# Recognition of a nucleotidyltransferase by a nanobody

The target is a nucleotidyltransferase from the Patescibacteria group: MELSKTKKLLLDLRRATQRLEEALEAEPTQLHQDATIQRFEFTFELAWKLMRVMILDKGIEVFGPKNVIRRAAQVELINDPETWIEFLKARNLTTHVYDQPVAEEIYNQAKKFPEVVRELIERAEKEIE

The starting nanobody, numbered sequentially like the target, is: QVQLVESGGGLAQAGGSLRLSCAASGRTSLIAFYAWFRQPPGKEREFVAAGRRRGDSTYYADSVKGRFTISRDNAKNTVYLQMNSLKPEDTAVYYCAAIVFDDDDDFTLKYYWGQGTQVTVSS

Predicted complex (target, then binder):
């Protein structure tokens, strides 16, 4: 069975969000922080790409995660684009994770991310239904 | 763009102290983090300490934690590294860095670097 691109991204985002939540509930260790950061990065990629596809389904083409986030707020897929911009900044830090101090900054943002992603998932599900 | 100038390096004895300074100029309001890196002789550059320009968050490499303290004076656009209990392995060229999220490039990181200041710790 083939799912639409939007439905596939939504399913993947739900799974990634759950895995990120599970990683955040475990006791933090150096290895756990590294795995949590990787899950945060992956979850963030799925989230902004889901927003991009849903915006395109409305006939609007935007490029890059900054512009996708801002348009997603305009079309009410998300409430707070400035919070999502902070997550984008954290995702960009992941390409420079060479030691624990950068990992801690990213981890602190990752702790806030699931609640906000769950809001996006709920709105996306309502639009598809 | 941001310019950075380090000062305060020099010779120290093991167990001694030095204080490095880094004066920032240009578009300093764009700086998200100040950081110190060092390059020991014959080794690659390594992270030492970082702090947010706005806020109280600071971060340290394990090798310097408890001995070094990063601080800043935003009125003077200056960041400091207080180095206590110096060891010979702290011998390196120390670089100040400013980290900016580039709004025009999806907030990707840009690094601005000073020229470096030599710290030598004798045994």
């Amino acid at each position: 069975m083939e799912l639409s691109k939007t439905k596939k991204l939504l399913l993947d985002l739900r799974r990634a969000t759950q895995r990120l939540e599970e990683a955040l509930e475990a006791e933090p260790t150096q290895l756990h922080q590294d795995a949590t950061i990787q899950r945060f990065e992956f979850t963030f990629e799925l989230a902004w790409k889901l927003m991009r596809v849903m915006i395109l389904d409305k006939g609007i083409e935007v490029f890059g995660p900054k512009n996708v986030i801002r348009r997603a707020a305009q079309v009410e897929l998300i409430n707070d684009p400035e919070t999502w911009i902070e997550f984008l900044k954290a995702r960009n830090l992941t390409t420079h994770v060479y030691d624990q101090p950068v990992a801690e900054e990213i981890y602190n943002q990752a702790k806030k991310f699931p609640e906000v992603v769950r809001e996006l998932i709920e709105r996306a599900e309502k639009e598809i239904e | 763009q941001v310019q950075l100038v380090e000062s305060g390096g020099g010779l120290a004895q093991a167990g001694g102290s030095l204080r490095l300074s880094c004066a920032a100029s240009g578009r300093t309001s764009l700086i998200a983090f100040y950081a110190w890196f060092r390059q020991p002789p014959g080794k690659e550059r390594e992270f030492v300490a970082a702090g947010r320009r706005r806020g109280d968050s600071t971060y340290y490499a394990d090798s310097v934690k408890g001995r070094f303290t990063i601080s800043r004076d935003n009125a003077k656009n200056t960041v400091y590294l207080q180095m206590n209990s110096l060891k010979p392995e702290d011998t390196a060229v120390y670089y100040c860095a400013a980290i900016v999220f580039d709004d025009d490039d999806d907030f990707t990181l840009k690094y601005y670097w000073g020229q470096g200041t030599q710290v030598t710790v004798s045994s």

All structures and binding outcomes here are computed predictions, not measurements.

## CDR3 and the edge of CDR1

The first mutant is D104M+F107I. In the binder's CDR3, Asp104 grazes target Lys66, while Phe107 rests against target Lys66, Ile85, Leu88 and Lys89, its backbone hydrogen-bonded to Asn92. Relative to the template, meaning the best design so far, the mutant is predicted to bind far worse. No reliable complex emerges. Branched isoleucine may fit poorly, but either substitution could be responsible.

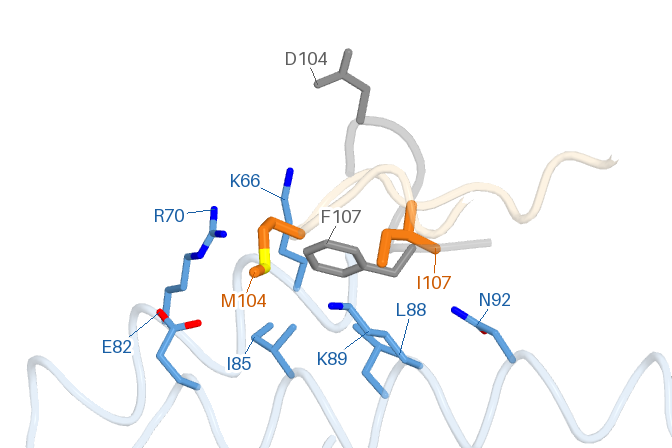
F107I+D104M is overlaid on the template's pose near target Lys66, Ile85 and Leu88, with old side chains gray, new ones orange and target residues blue. Only one of the repeated predictions is pictured each time, with dashes for its possible hydrogen bonds; the text goes by what most predictions agree on, which may be fewer bonds.

F33Y+D103G alters the binder's Phe33, a CDR1 residue lying against target Glu105, and its Asp103, which holds target Lys66 by a salt bridge and a backbone hydrogen bond. The pair is expected to make a far poorer binder. The model cannot place it with confidence; glycine's lost charge and added flexibility may matter, as may tyrosine's hydroxyl.

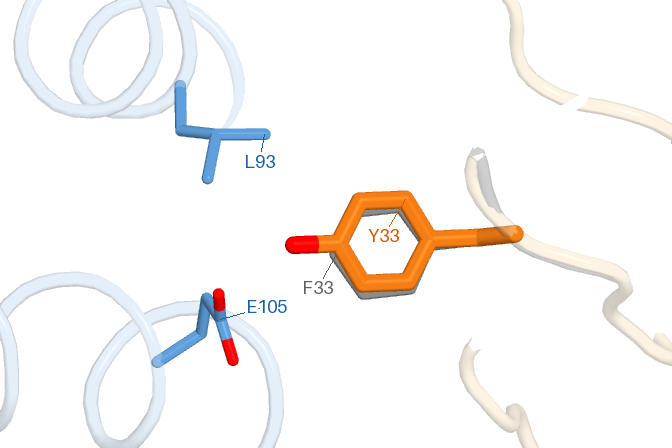
F33Y is overlaid on the template's pose beside target Leu93 and Glu105.

F107Y+T108P changes the binder's ring beside target Ile85 and Leu88, along with a threonine that brushes target Asn92. This is likely a large setback for predicted binding. No dependable pose results, so a buried hydroxyl and a proline-distorted loop remain conjectures.

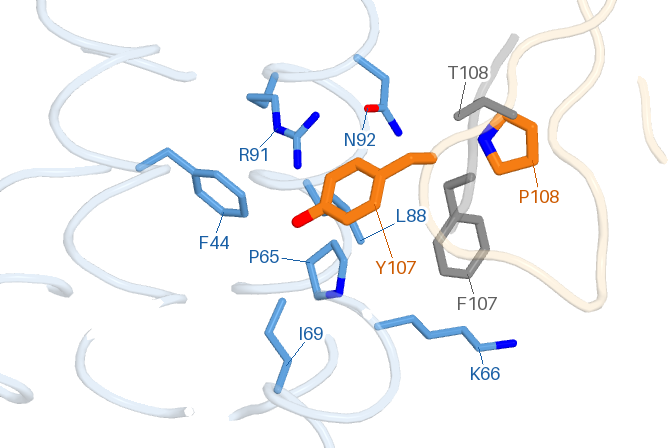
F107Y+T108P is overlaid on the template's pose near target Lys66, Leu88 and Asn92.

F107L+L109P replaces the same ring and the binder's Leu109, which touches target Leu93 and His96. The mutant is predicted to bind better and becomes the template. Binder Leu107 keeps the phenylalanine's contacts, and Pro109 lies against target Asn92 and Leu93. Elsewhere, framework Phe47 reaches target Gln100, and CDR2 Arg52 gains a salt bridge to target Glu86. Leucine may suit the nonpolar patch while proline steadies the loop, though their effects cannot be separated.

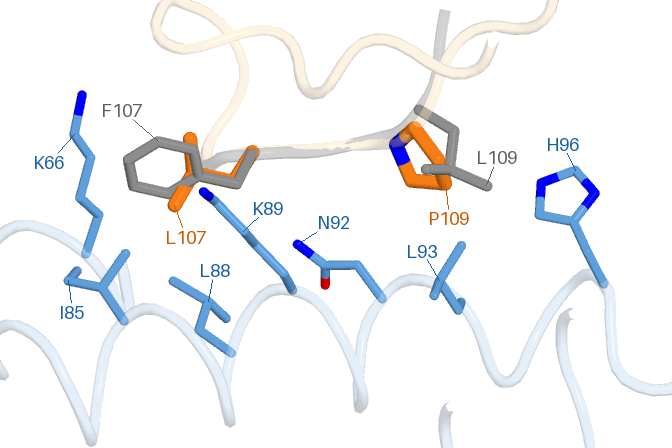
F107L+L109P is shown with target Ile85, Leu88, Asn92 and Leu93.

D106N+L107I exchanges that new leucine for its isomer and neutralizes binder Asp106. The aspartate touches target Gly64 and Pro65 and hydrogen-bonds to the backbone of Lys66, while its own backbone bonds to target Asn92. The substitutions make a poorer binder in the model, with no trustworthy placement. Both Ile107 mutants thus fare badly, hinting that branching near the backbone is unwelcome, although neither isolates it.

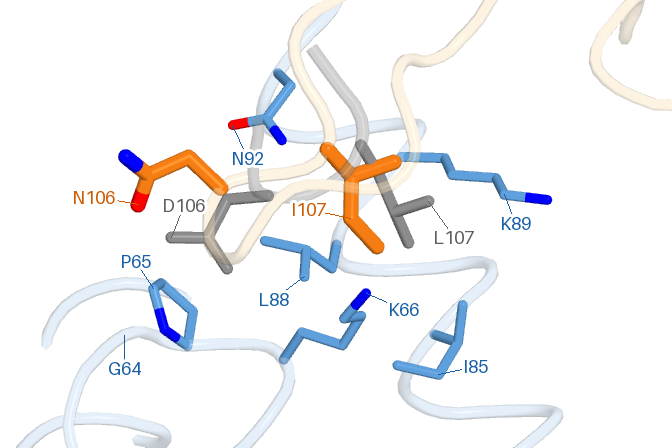
L107I+D106N is shown with target Gly64, Pro65, Lys66 and Leu88.

## CDR1 and the surface around target Glu105

A32Y+Y111F changes the binder's Ala32 in CDR1, which has no persistent contact, and its Tyr111 in CDR3, which skims target His96, Asp99 and Val102. The pair is a predicted improvement and is carried forward. Binder Tyr32 spans target Lys89, Leu93 and Glu105, hydrogen-bonding to the glutamate, while binder Phe111 settles on target His96. The binder's Phe33, Arg52 and Ile99 gain packing against target Pro101, Glu105 and Leu93 respectively, although CDR3 loses some contacts with target Pro65 and Lys66. Tyrosine plausibly fills space that alanine leaves empty.

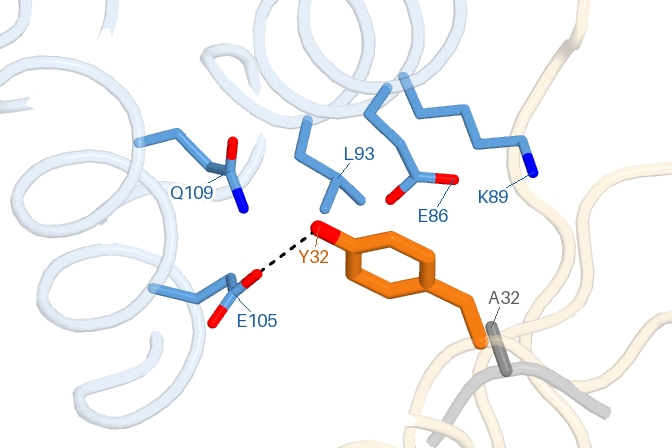
A32Y is shown with target Lys89, Leu93 and Glu105.

Y32L puts an aliphatic side chain in place of that hydrogen-bonding ring. Relative to the template, it is expected to bind far worse. The leucine only grazes target Leu93, and binder Ile99 loses its packing there. Hydrophobicity alone seems insufficient without tyrosine's reach and hydroxyl.

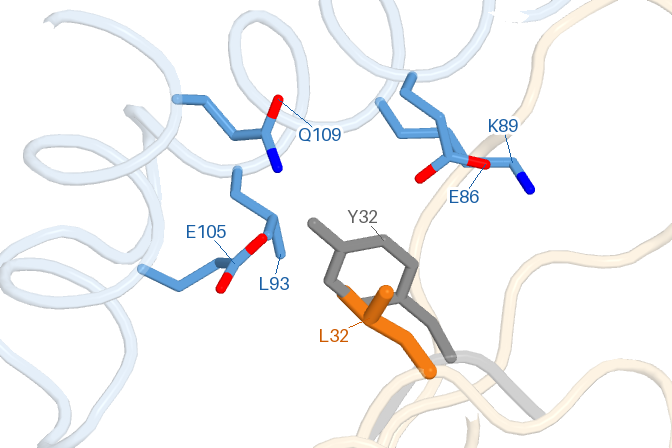
Y32L is shown with target Lys89, Leu93 and Glu105.

Y32G+F33Q removes the same tyrosine and the neighboring binder ring, which lies on target Pro101 and Glu105. The prediction is a large setback. Glycine makes no lasting contact, glutamine scarcely reaches the ring's former partners, and framework Tyr60 loses a backbone hydrogen bond to target Gln100. The missing tyrosine could account for much of this.

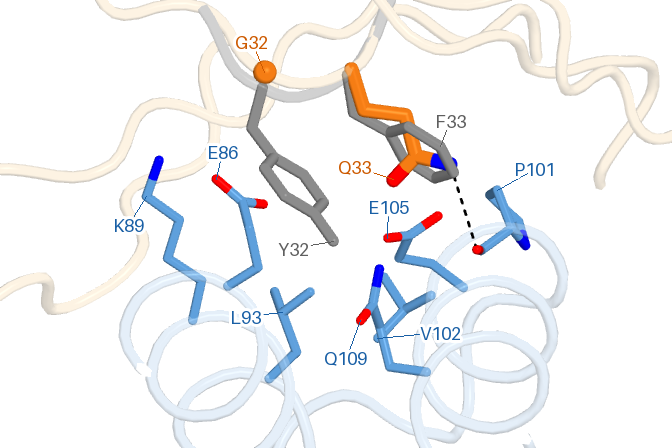
Y32G+F33Q is shown with target Leu93, Pro101 and Glu105.

F33L changes only the ring resting on target Pro101 and Glu105. It is predicted to make the nanobody a better binder, and this mutant becomes the template. Binder Leu33 merely brushes target Pro101, so the contacts do not explain the gain. A smaller nonpolar neighbor perhaps leaves binder Tyr32 more room.

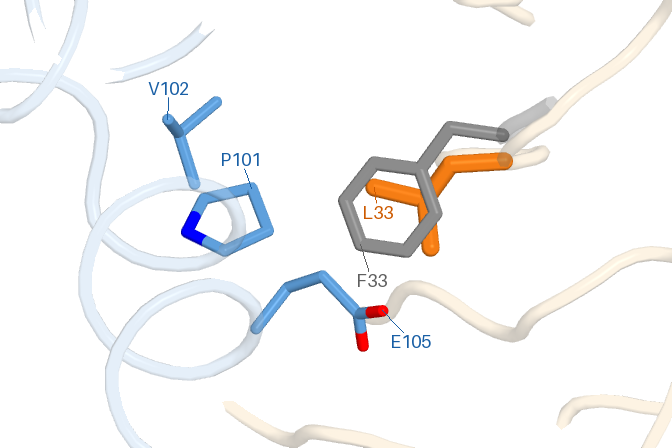
F33L is shown with target Pro101, Val102 and Glu105.

## The rim of the interface

L30S+Y34M alters CDR1 residues that have no stable contact with the target. For predicted binding it is likely a wash, and the template stays. Neither new side chain engages the target, which fits the result, although binder Leu33 gains contact with target Glu105.

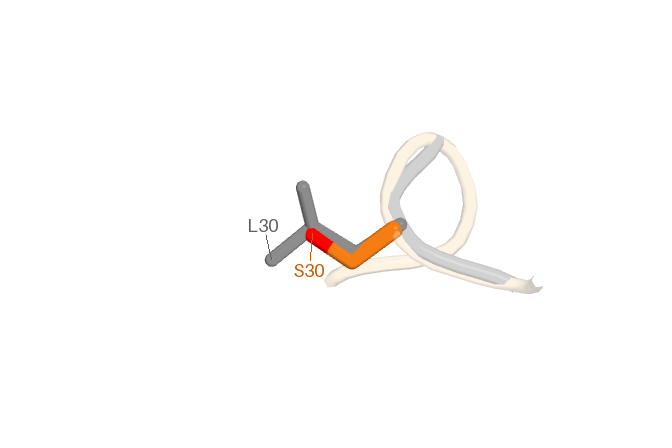
L30S is shown with no target residue near enough to draw.

S57T adds a methyl group to a CDR2 serine that hydrogen-bonds to target Asn108. The mutant is computed to bind about as well as the template and is not kept. Threonine only skims target Glu105 and Asn108, suggesting that the serine's bond contributes little.

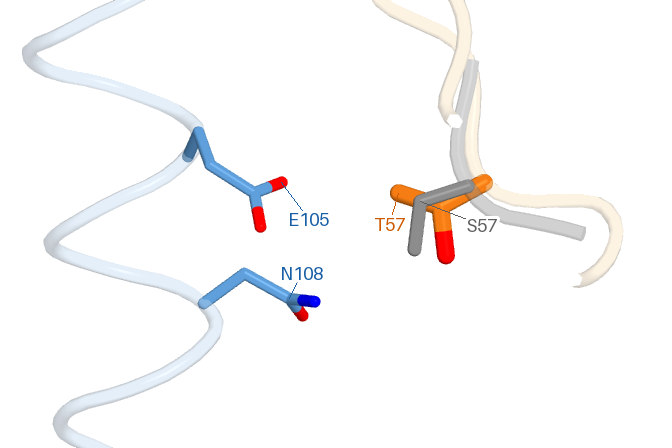
S57T is shown with target Glu105 and Asn108.

D104N neutralizes binder Asp104, whose backbone now hydrogen-bonds to target Lys66. It makes a roughly equivalent binder in the model, leaving the template unchanged. The asparagine has no lasting contact, and binder Asp103 trades its salt bridge with target Lys66 for a backbone hydrogen bond. These polar contacts appear interchangeable at little cost.

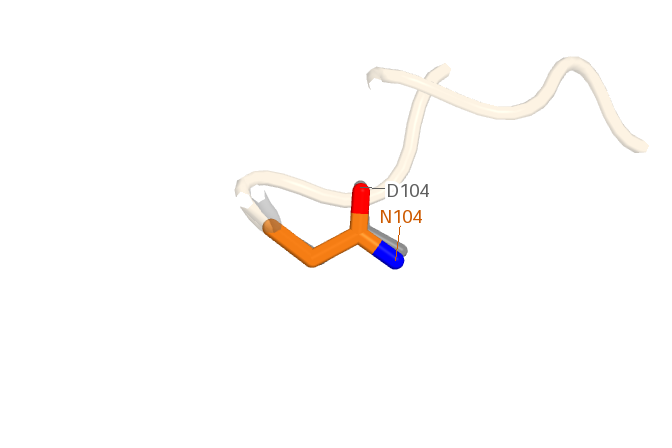
D104N is shown with no target residue near enough to draw.

## The helical face from target Glu86 to Glu105

Y32D+Y59F alters the binder's Tyr32, on target Lys89, Leu93 and Glu105, and its CDR2 Tyr59, on target Glu104 and Glu105. Both hydrogen-bond to Glu105. Relative to the template, predicted binding is far worse. The aspartate forms a salt bridge with target Lys89 but sits near the like charge of Glu86, while the phenylalanine retains only target Glu104. Repulsion, lost packing and lost hydrogen bonds probably outweigh the new ion pair.

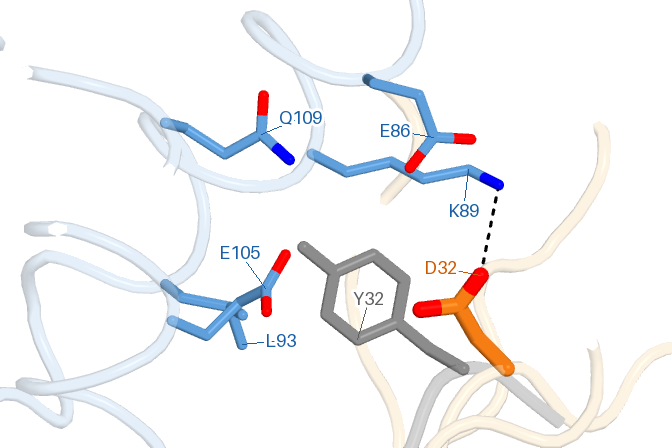
Y32D is shown with target Glu86, Lys89 and Glu105.

A50Y+D103Q enlarges a CDR2 alanine touching target Pro101 and neutralizes the binder aspartate paired with target Lys66. The result is expected to be a poorer binder. Binder Tyr50 contacts target Pro101, Glu104 and Glu105 and hydrogen-bonds to the last, but binder Tyr59 loses its hold on that glutamate. The glutamine offers target Lys66 only a backbone hydrogen bond. Since a similar trade is tolerated in D104N, competition between the tyrosines is the likelier cause.

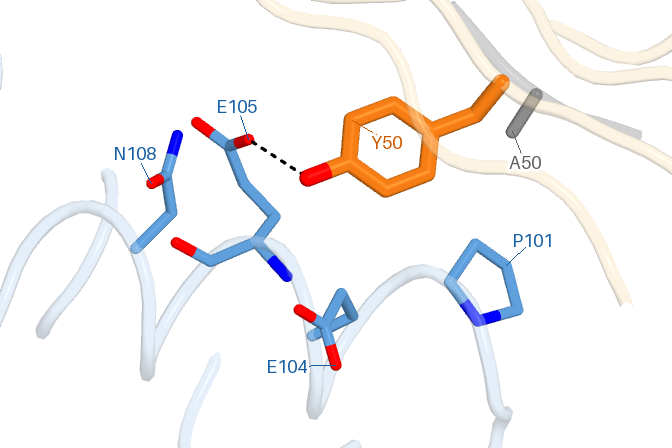
A50Y is shown with target Pro101, Glu104 and Glu105.

Y32A restores the starting alanine in place of the ring spanning target Lys89, Leu93 and Glu105. It is a large predicted setback. Alanine makes no consistent contact, and binder Ile99 again leaves target Leu93. Because binder Phe111 remains, the result supports a major role for tyrosine in the earlier A32Y+Y111F gain.

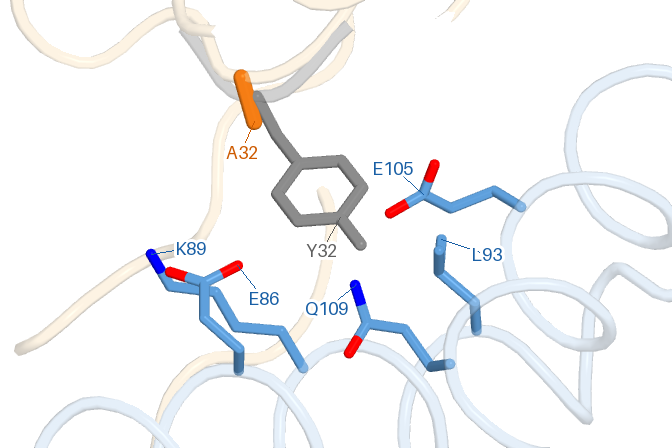
Y32A is shown with target Lys89, Leu93 and Glu105.

A50F+F101K changes the binder's alanine beside target Pro101 and its CDR3 Phe101, which lies across target Lys89 and Leu93. The mutant is predicted to bind far worse than the template, and its placement is uncertain. Crowding at binder position 50 is plausible, as is the cost of replacing a ring with a positive charge near target Lys89.

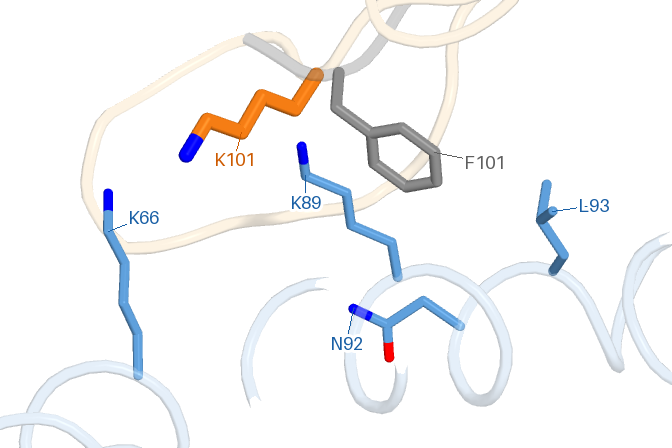
F101K is shown with target Lys89, Asn92 and Leu93.

## The whole interface

The best design carries A32Y+F33L+F107L+L109P+Y111F. It has a confidently modelled interface and is predicted to bind far better than the starting nanobody.

Its sequence is: QVQLVESGGGLAQAGGSLRLSCAASGRTSLIYLYAWFRQPPGKEREFVAAGRRRGDSTYYADSVKGRFTISRDNAKNTVYLQMNSLKPEDTAVYYCAAIVFDDDDDLTPKFYWGQGTQVTVSS

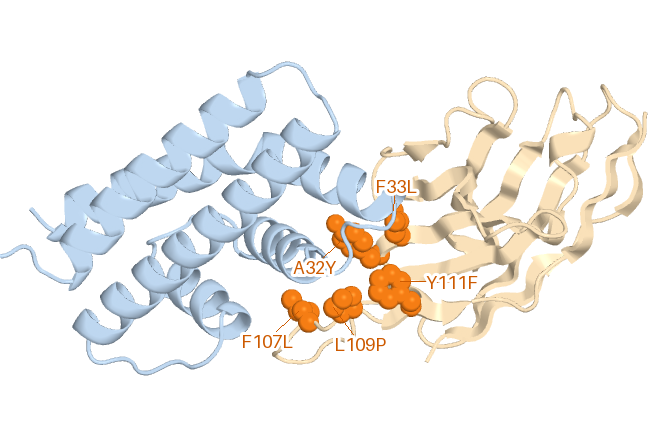
The final complex shows the target in pale blue and the binder in pale orange, with side chains that differ from the start as orange spheres.

The predictions most clearly favor tyrosine at binder position 32, with its ring against target Lys89 and Leu93 and a hydrogen bond to Glu105. Beside it, leucine is preferred to phenylalanine at 33. In CDR3 they favor Leu107 together with Pro109, covering target Leu88, Lys89 and Leu93. The best binder also keeps nonpolar Ile99 and Phe101 on target Leu93, Tyr59 bonded to target Glu105, and Arg52 paired with target Glu86 and Glu105, though none is tested alone.

The predictions disfavor small, aliphatic or acidic residues at binder position 32. Paired substitutions suggest, less firmly, avoiding isoleucine or tyrosine at 107, aromatic bulk at 50 and lysine at 101. Binder positions 30, 34, 57 and 104 tolerate the substitutions tried, with no clear predicted gain.